The target was an ArsR family transcriptional regulator from Kocuria.

Target sequence: MTSVGSTHAAALTRFGNALSEGVRTRILLSLREAPARPTDLAESLGVSKQVVSNQLACLRGCGLVEATREGRNTWYRLADPRLGGALGELLDLVVAVDPVCCSPEGCNCA

Starting binder sequence: SLKEYRAALDEFIDLLENYIKEIKKTGKYDEAALIMVWDAMDDVEEYTDSEEFWDAADKFYKSDPADVKPAEEILAAAKKLKAAL

Backbone model:
């Protein structure tokens, strides 16, 4: 029997792991605005195509991004349009978070 | 330009040859390598109006990523394009 706590916590943890890498997060935010090719993402983010391809592989494997071929190009986009809205809501919440308190270096919140 | 077209073909051929070699060695495909191959394939398609290449590219894209046969077919088509330069 799968309880709400164990299944939902695992799903949210996987999503959190997807967001724990800066390039992956920037790819998701870029795809929130428009579908893109790996070359376009590499140029806009200032990273190599290999780095973009590695992160897209992870995002596709997690089910957060899908690839479609339209014309003679492979376009990457958010797998579900609702993800874009959800990312927007998360941004509204987390922009107010004190970066010193909940940084990768540690959390010293009392 | 012809210089950019030659570069696109060279990159695609190199990436695709390595992709095929890894599958033959391990029996498995690498997703990041496939994404690189698809992107390089798309670059070549911007420079050529070869129906043979376009048809092979479509077959490769739609195929099982671990099946080397469609990859070998588009590799052959790419080498034909390069030889015609």
């Amino acid at each position: 029997m799968t309880s709400v706590g164990s299944t939902h916590a695992a799903a949210l943890t996987r999503f959190g792991n997807a967001l724990s890498e800066g390039v992956r997060t920037r790819i998701l935010l870029s795809l929130r605005e428009a579908p893109a090719r790996p070359t376009d993402l590499a140029e806009s983010l200032g990273v190599s195509k290999q780095v973009v391809s590695n992160q897209l592989a992870c995002l596709r494997g997690c089910g957060l991004v899908e690839a479609t071929r339209e014309g003679r190009n492979t376009w990457y986009r958010l797998a579900d349009p609702r993800l874009g809205g959800a990312l927007g809501e998360l941004l509204d919440l987390v922009v107010a978070v004190d970066p010193v308190c909940c940084s990768p270096e540690g959390c010293n919140c009392a | 330009s012809l210089k950019e077209y030659r570069a696109a073909l060279d990159e695609f051929i190199d990436l695709l040859e390595n992709y095929i070699k890894e599958i033959k060695k391990t029996g498995k495909y690498d997703e990041a390598a496939l994404i690189m191959v698809w992107d390089a394939m798309d670059d070549v398609e911007e420079y050529t109006d070869s129906e043979e290449f376009w048809d092979a590219a479509d077959k490769f894209y739609k195929s099982d990523p671990a099946d080397v046969k469609p990859a070998e077919e588009i590799l052959a088509a790419a080498k034909k394009l390069k030889a015609a330069l």

All structures and binding outcomes described here were predicted by computation, and none was measured in an experiment.

The first mutant carried Glu31→Lys, Asp39→Asn and Glu46→Asp, all in the binder's second helix. In the starting design, the initial baseline, these residues formed salt bridges with the target's Arg60, Lys49 and Arg37, respectively. The mutant was predicted to bind far more weakly and could not be placed reliably on the target. Reversing one negative charge and removing another probably suited this basic surface poorly, although the edits could not be judged separately.

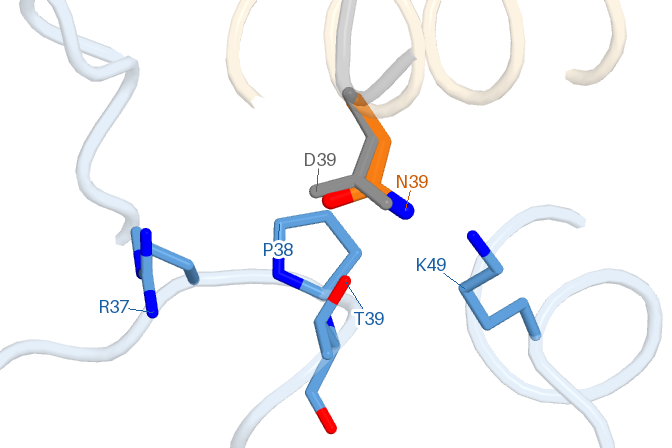
Asp39→Asn, overlaid on the baseline pose near target Arg37, Pro38, Thr39 and Lys49, with the old side chain gray, the new one orange and the target's residues blue. Throughout, dashed lines are the polar contacts of just the one model drawn; the description keeps to bonds found in a majority of the models.

Asp42→Glu and Asp43→Leu came next, in the same helix. Asp42 had paired with the target's Arg69 and hydrogen-bonded to its Thr74, while Asp43 only grazed target Lys49. Predicted binding was much weaker. Glu42 kept those interactions and Leu43 found no lasting partner, but the binder's Glu46 lost its salt bridge and its Asp39 left target Pro38, suggesting a disturbed fit along the helix.

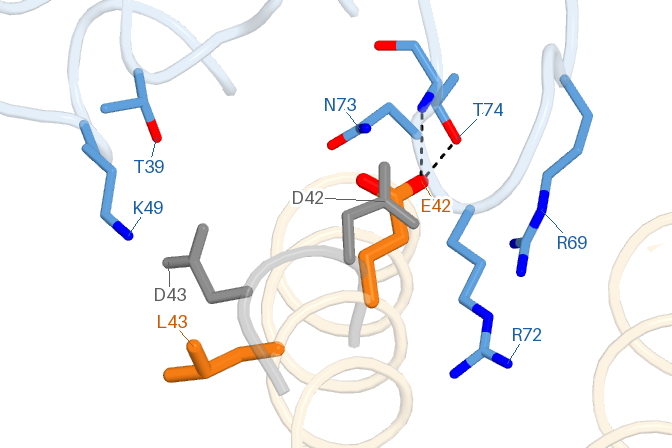
Asp42→Glu and Asp43→Leu with target Lys49, Arg69, Arg72, Asn73 and Thr74.

Another mutant combined Ala32→Tyr with Glu45→Asp. Ala32 had rested against the target's Asn54, and Glu45 had bridged to its Arg69 and lain against its Arg72. This pair was also expected to bind far more weakly, and no dependable complex emerged. A bulky ring may not have fitted where a methyl group had sat, or the shorter acid may have fallen short of its partner.

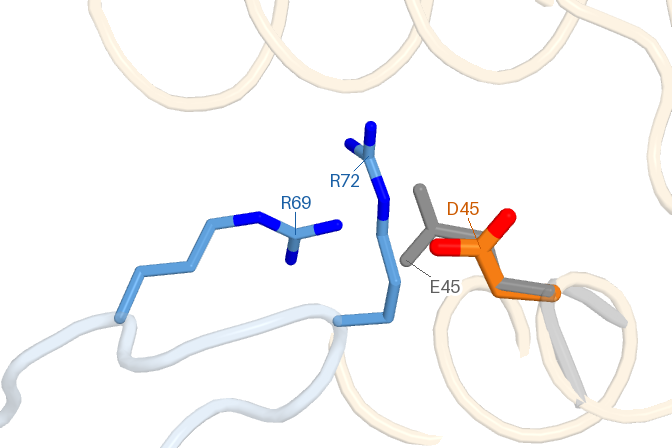
Glu45→Asp, overlaid on the baseline pose beside target Arg69 and Arg72.

Glu31→Ala and Asp39→Phe replaced the acids that paired with the target's Arg60 and Lys49; Asp39 also hydrogen-bonded to target Thr39. Modelled binding weakened sharply, and the binder's position was left uncertain. Neither hydrophobic side chain could form a salt bridge, which plausibly explained the loss.

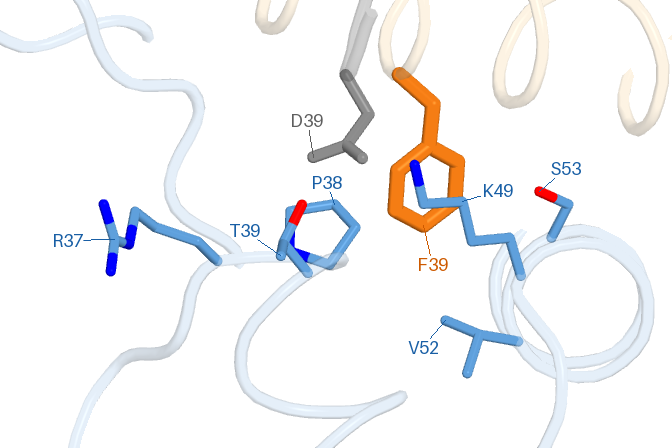
Asp39→Phe among target Pro38, Thr39, Lys49 and Ser53.

In the binder's third helix, Trp54→Leu shrank a side chain that lay against the target's Arg72. The mutant was predicted to bind about as tightly as the baseline and was not retained. Leu54 still touched Arg72, which gained a backbone hydrogen bond with the binder's Thr48 and a salt bridge with its Asp49, while binder Met36 lost contact with target Gln50. The large aromatic ring appeared dispensable.

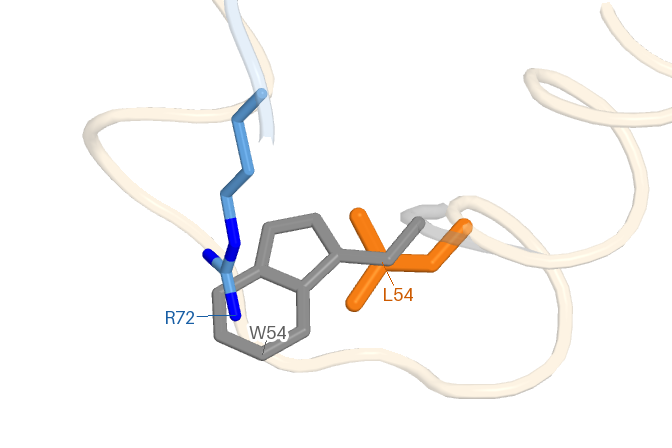
Trp54→Leu beside target Arg72.

Glu45→Ser and Glu46→His removed the acids at the end of the second helix that bridged to the target's Arg69 and Arg37. The resulting design was predicted to bind more tightly and became the baseline. Ser45 hydrogen-bonded to Arg69 and made a backbone hydrogen bond with target Arg72, while His46 lay against Arg72 and hydrogen-bonded to target Asn73. The binder's Asp49 also gained a salt bridge with Arg72. Together, the neutral polar residues seemed to fit this target loop well enough to outweigh the lost charge pairs.

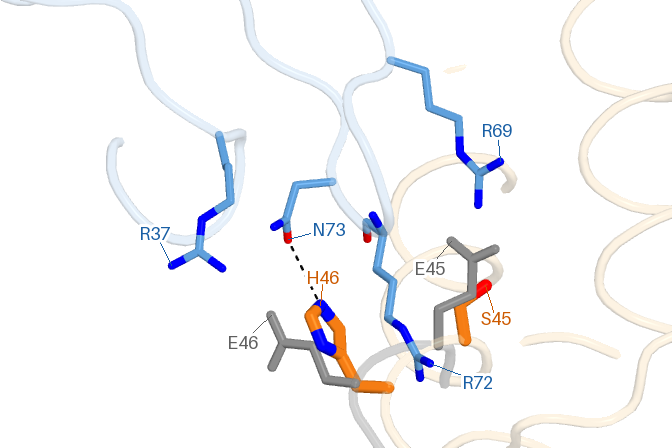
Glu45→Ser and Glu46→His with target Arg37, Arg69, Arg72 and Asn73.

Ser45→Tyr then enlarged the serine that hydrogen-bonded with the target's Arg69 and Arg72. Weaker binding was predicted. The tyrosine lay against both arginines without those hydrogen bonds, and the binder's Met41 lost contact with Arg69. Close polar contact was apparently worth more here than added surface.

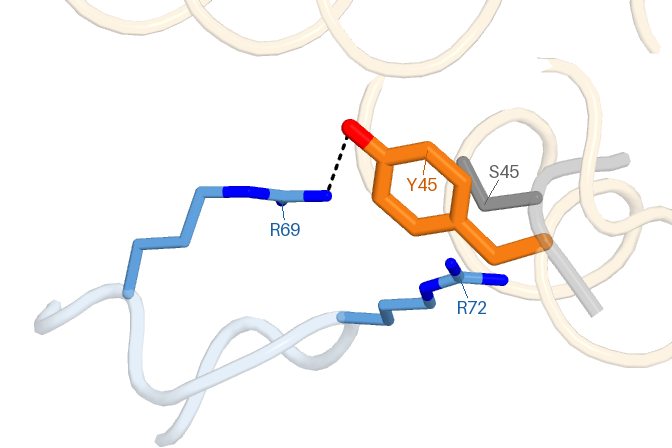
Ser45→Tyr beside target Arg69 and Arg72.

Earlier in that helix, Ala32→Ser was paired with Met36→Ile. The alanine had touched the target's Asn54, and the methionine had extended across its Lys49, Gln50 and Ser53. The mutant was computed to bind much more weakly. Ser32 added a hydrogen bond to Asn54, but Ile36 only brushed Gln50 and Ser53. The shorter, β-branched side chain may have left this patch uncovered, though neither edit was tested alone.

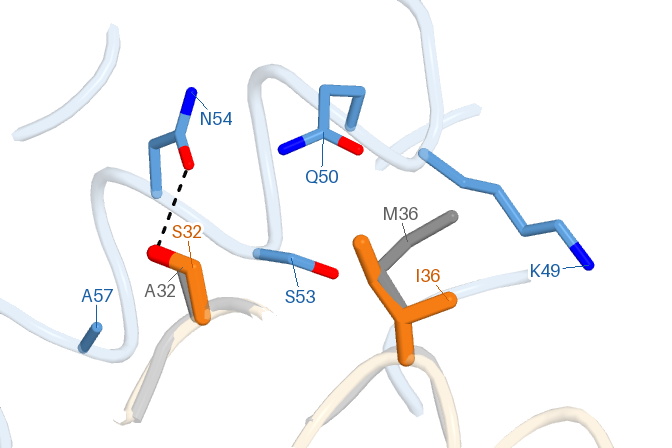
Ala32→Ser and Met36→Ile with target Lys49, Gln50, Ser53 and Asn54.

Glu31→Lys was tried again, now with Ala57→Asn in the binder's third helix. Glu31 had paired with the target's Arg60, whereas the alanine scarcely reached target Arg69. Predicted affinity fell steeply, and no credible binding mode was found. Repulsion between lysine and Arg60 was a likely cause, but the asparagine could also have contributed.

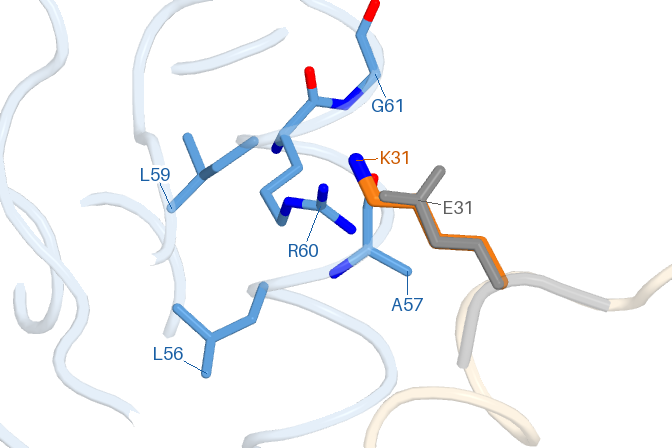
Glu31→Lys, overlaid on the baseline pose near target Ala57, Arg60 and Gly61.

The single edit Glu31→Asp shortened the same acid, which had lain against the target's Ala57 and Arg60 while bridging to the latter. This mutant was predicted to bind more tightly and was carried forward as the baseline. Asp31 kept the salt bridge and the Ala57 contact but no longer lay along Arg60. The contacts did not explain the gain; possibly the less flexible side chain was easier to hold in place.

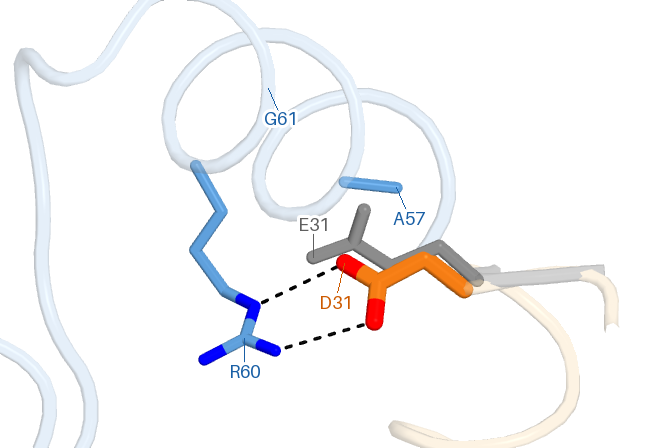
Glu31→Asp with target Ala57, Arg60 and Gly61.

The next mutant combined His46→Asn, Trp54→Leu and Val68→Thr. His46 had engaged the target's Arg72 and Asn73, Trp54 had touched its Gly71 and Arg72, and Val68, in the binder's fourth helix, had no persistent partner. Tighter binding was predicted, so all three edits entered the baseline. Asn46 kept only the hydrogen bond to Asn73, Leu54 touched only Arg72, and the new threonine stayed off the interface. The contacts offered no clear reason for the improvement, and the leucine alone had earlier made little difference.

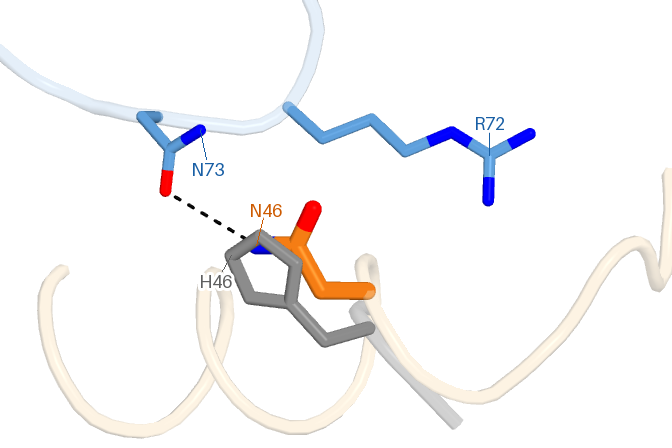
His46→Asn beside target Arg72 and Asn73.

Asn46→Pro was then joined with Tyr61→Phe in the third helix. Asn46 had hydrogen-bonded to the target's Asn73, while Tyr61 had lain against its Arg69 and hydrogen-bonded to the backbone of its Ala67 and Arg69. Predicted binding was essentially unchanged, and the baseline stood. Pro46 hardly met the target, but Phe61 spread across target Ala67, Thr68, Arg69 and Thr74. Salt bridges also shifted, with the binder's Glu11 losing one and its Asp39 and Asp58 gaining new ones. Ring packing and these new pairs may have offset the lost interactions.

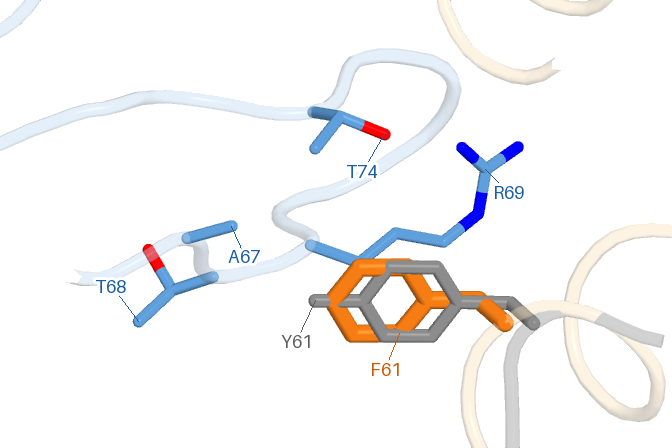
Tyr61→Phe with target Ala67, Thr68, Arg69 and Thr74.

Met41→Tyr and Tyr61→Glu altered a methionine that just reached the target's Arg69 and the tyrosine bound to the strand carrying it. The mutant was expected to bind far more weakly, with no trustworthy pose. An acid beside an arginine might have seemed favorable, but loss of the ring at position 61, or crowding at position 41, may have mattered more.

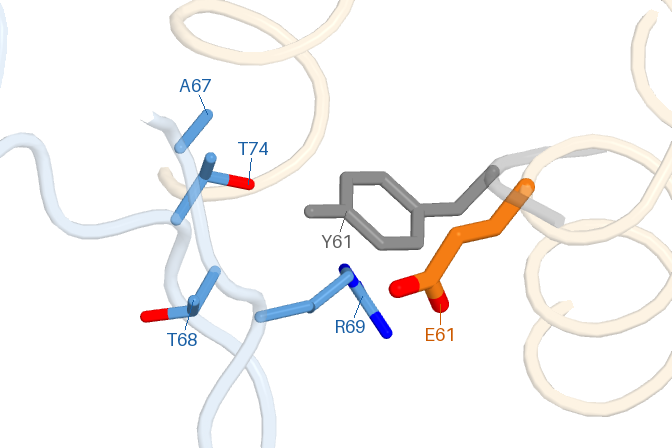
Tyr61→Glu, overlaid on the baseline pose near target Ala67, Thr68, Arg69 and Thr74.

Tyr61→Lys changed that tyrosine alone, replacing the residue that hydrogen-bonded to the backbone of target Ala67 and Arg69. A large loss of affinity was predicted. Lys61 hydrogen-bonded to target Thr74 but brought its positive charge close to Arg69. Repulsion probably compounded the loss of the ring, consistent with phenylalanine being the only replacement found in a tolerated mutant.

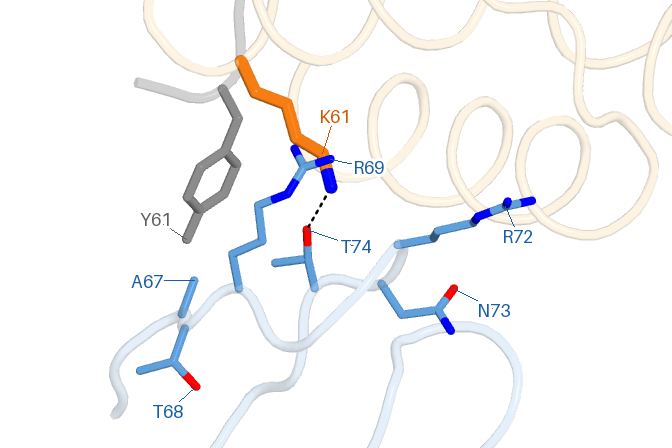
Tyr61→Lys with target Ala67, Arg69 and Thr74.

Glu11→Tyr, Ile35→Val and Leu54→Met spanned the binder's first three helices. Glu11 had bridged to the target's Lys49, Ile35 had nestled among its Ser53, Leu56, Ala57 and Tyr76, and Leu54 had touched its Arg72. The combination was predicted to bind much more weakly. Met54 preserved its contact, but Tyr11 only skimmed target Gln50, and Val35 no longer reached Leu56 or Tyr76. The binder's Ala32 and Met36 also lost packing. Although binder Asp43 picked up Lys49, the loosened hydrophobic contact and the missing Glu11 bridge were both plausible causes.

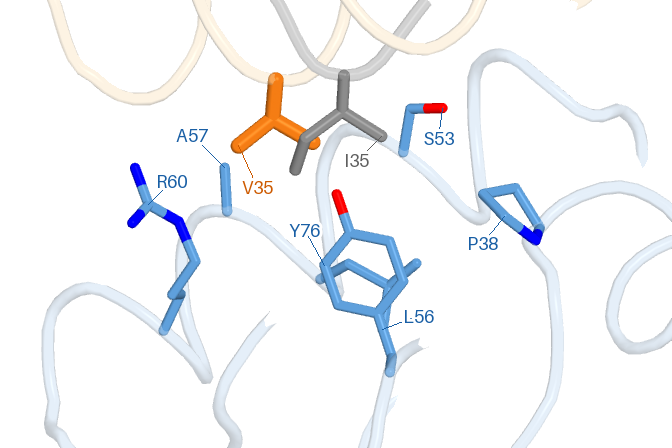
Ile35→Val among target Ser53, Leu56, Ala57 and Tyr76.

Asp39→Lys was combined with Ala57→Gly in the binder. The aspartate had engaged the target's Pro38, Thr39 and Lys49, while the alanine lay at the fringe of target Arg69. Far weaker binding was predicted, and the complex could not be modelled with confidence. The lysine would have faced a like charge at Lys49, and glycine may have destabilized the third helix.

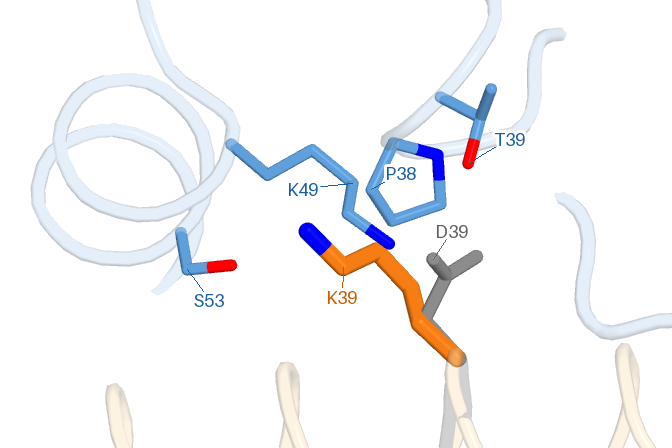
Asp39→Lys, overlaid on the baseline pose near target Pro38, Thr39, Lys49 and Ser53.

Asp42→Glu was revisited by itself. The aspartate had bridged to the target's Arg69, touched its Arg72 and Asn73, and hydrogen-bonded to both the backbone and side chain of its Thr74. The extra methylene group sufficed to make predicted binding much weaker. Glu42 retained the Thr74 bonds but lost the salt bridge, and the binder's Asn46 let go of Asn73. Because the earlier Glu42 mutant had fared poorly with that bridge intact, the likelier common cause was a side chain too long to fit without unsettling its neighbors.

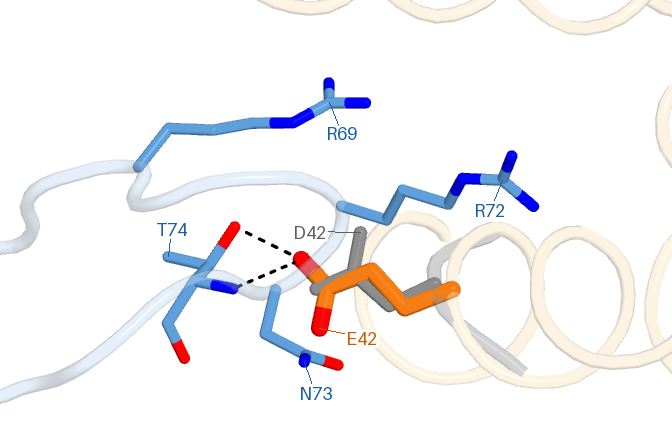
Asp42→Glu with target Arg69, Arg72, Asn73 and Thr74.

Met36→Leu exchanged the hydrophobic residue lying over the target's Lys49 and Ser53. This mutant was predicted to bind about as well as the baseline, which was kept. Leu36 covered both residues and also reached target Gln50. Branching farther from the backbone than isoleucine, leucine seemed able to stand in for methionine.

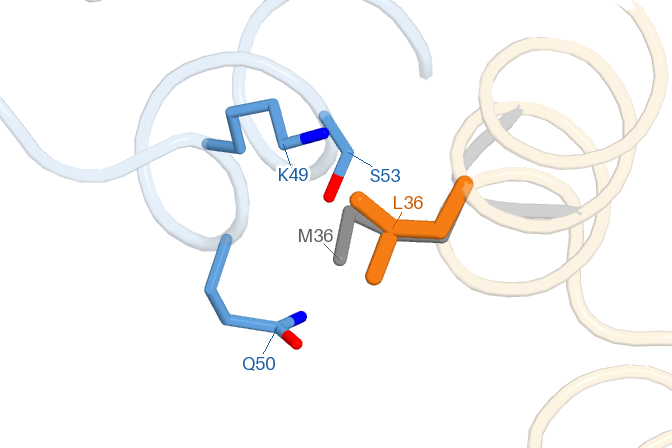
Met36→Leu with target Lys49, Gln50 and Ser53.

Glu11→Val and Asp31→Glu changed the acids paired with the target's Lys49 and Arg60. Modelled binding was far weaker. Glu31 kept its salt bridge, whereas Val11 made no stable contact, and the binder's Asp43 again took up Lys49. Reversing the earlier gain at position 31 probably accounted for some of the loss, and removing the Glu11 bridge may have added the rest.

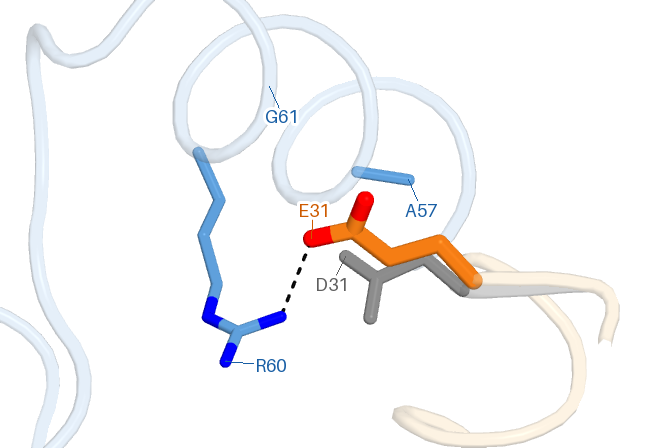
Asp31→Glu with target Ala57, Arg60 and Gly61.

The best design overall therefore differed from the start by Glu31→Asp, Glu45→Ser, Glu46→Asn, Trp54→Leu and Val68→Thr. It was predicted to bind far more tightly than the starting design, through a confidently modelled interface.

Final binder sequence: SLKEYRAALDEFIDLLENYIKEIKKTGKYDDAALIMVWDAMDDVSNYTDSEEFLDAADKFYKSDPADTKPAEEILAAAKKLKAAL

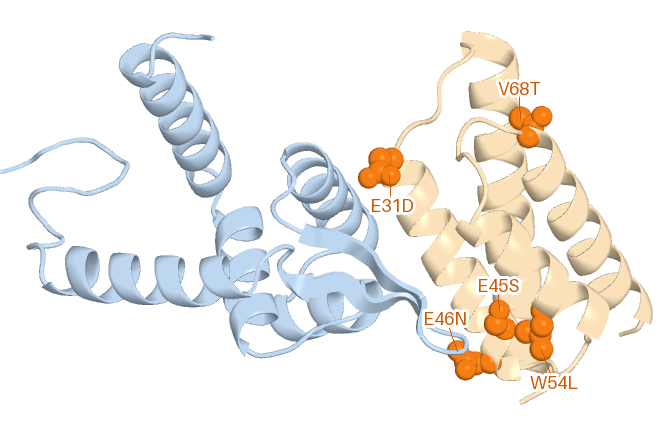
The final complex, with the target pale blue, the binder pale orange and the side chains that differ from the start shown as orange spheres.

Taken together, the predictions favored a binder whose second helix met this basic surface with precisely placed acids. The clearest preferences were for aspartate over glutamate at position 42, beside the target's Arg69 and Thr74, and at position 31, opposite its Arg60. Glu11 and Asp39, both facing target Lys49, also appeared worth keeping, although they were changed only alongside other edits. Between the acids, the favored designs had a small residue at position 32, isoleucine at 35 to reach target Leu56 and Tyr76, and methionine or leucine at 36, with Trp38 against target Arg60.

Near the target's Arg72 loop, the predictions favored small, neutral hydrogen-bonding residues, namely Ser45 and Asn46, supported by the binder's Thr48 and Asp49. Leucine sufficed at position 54, while position 61 appeared to need an aromatic ring against the strand bearing target Arg69. The changes to avoid were lysines facing the target's positive charges, longer acids at positions 31 and 42, a bulky ring at 45 and, less certainly, shorter β-branched replacements at 35 and 36.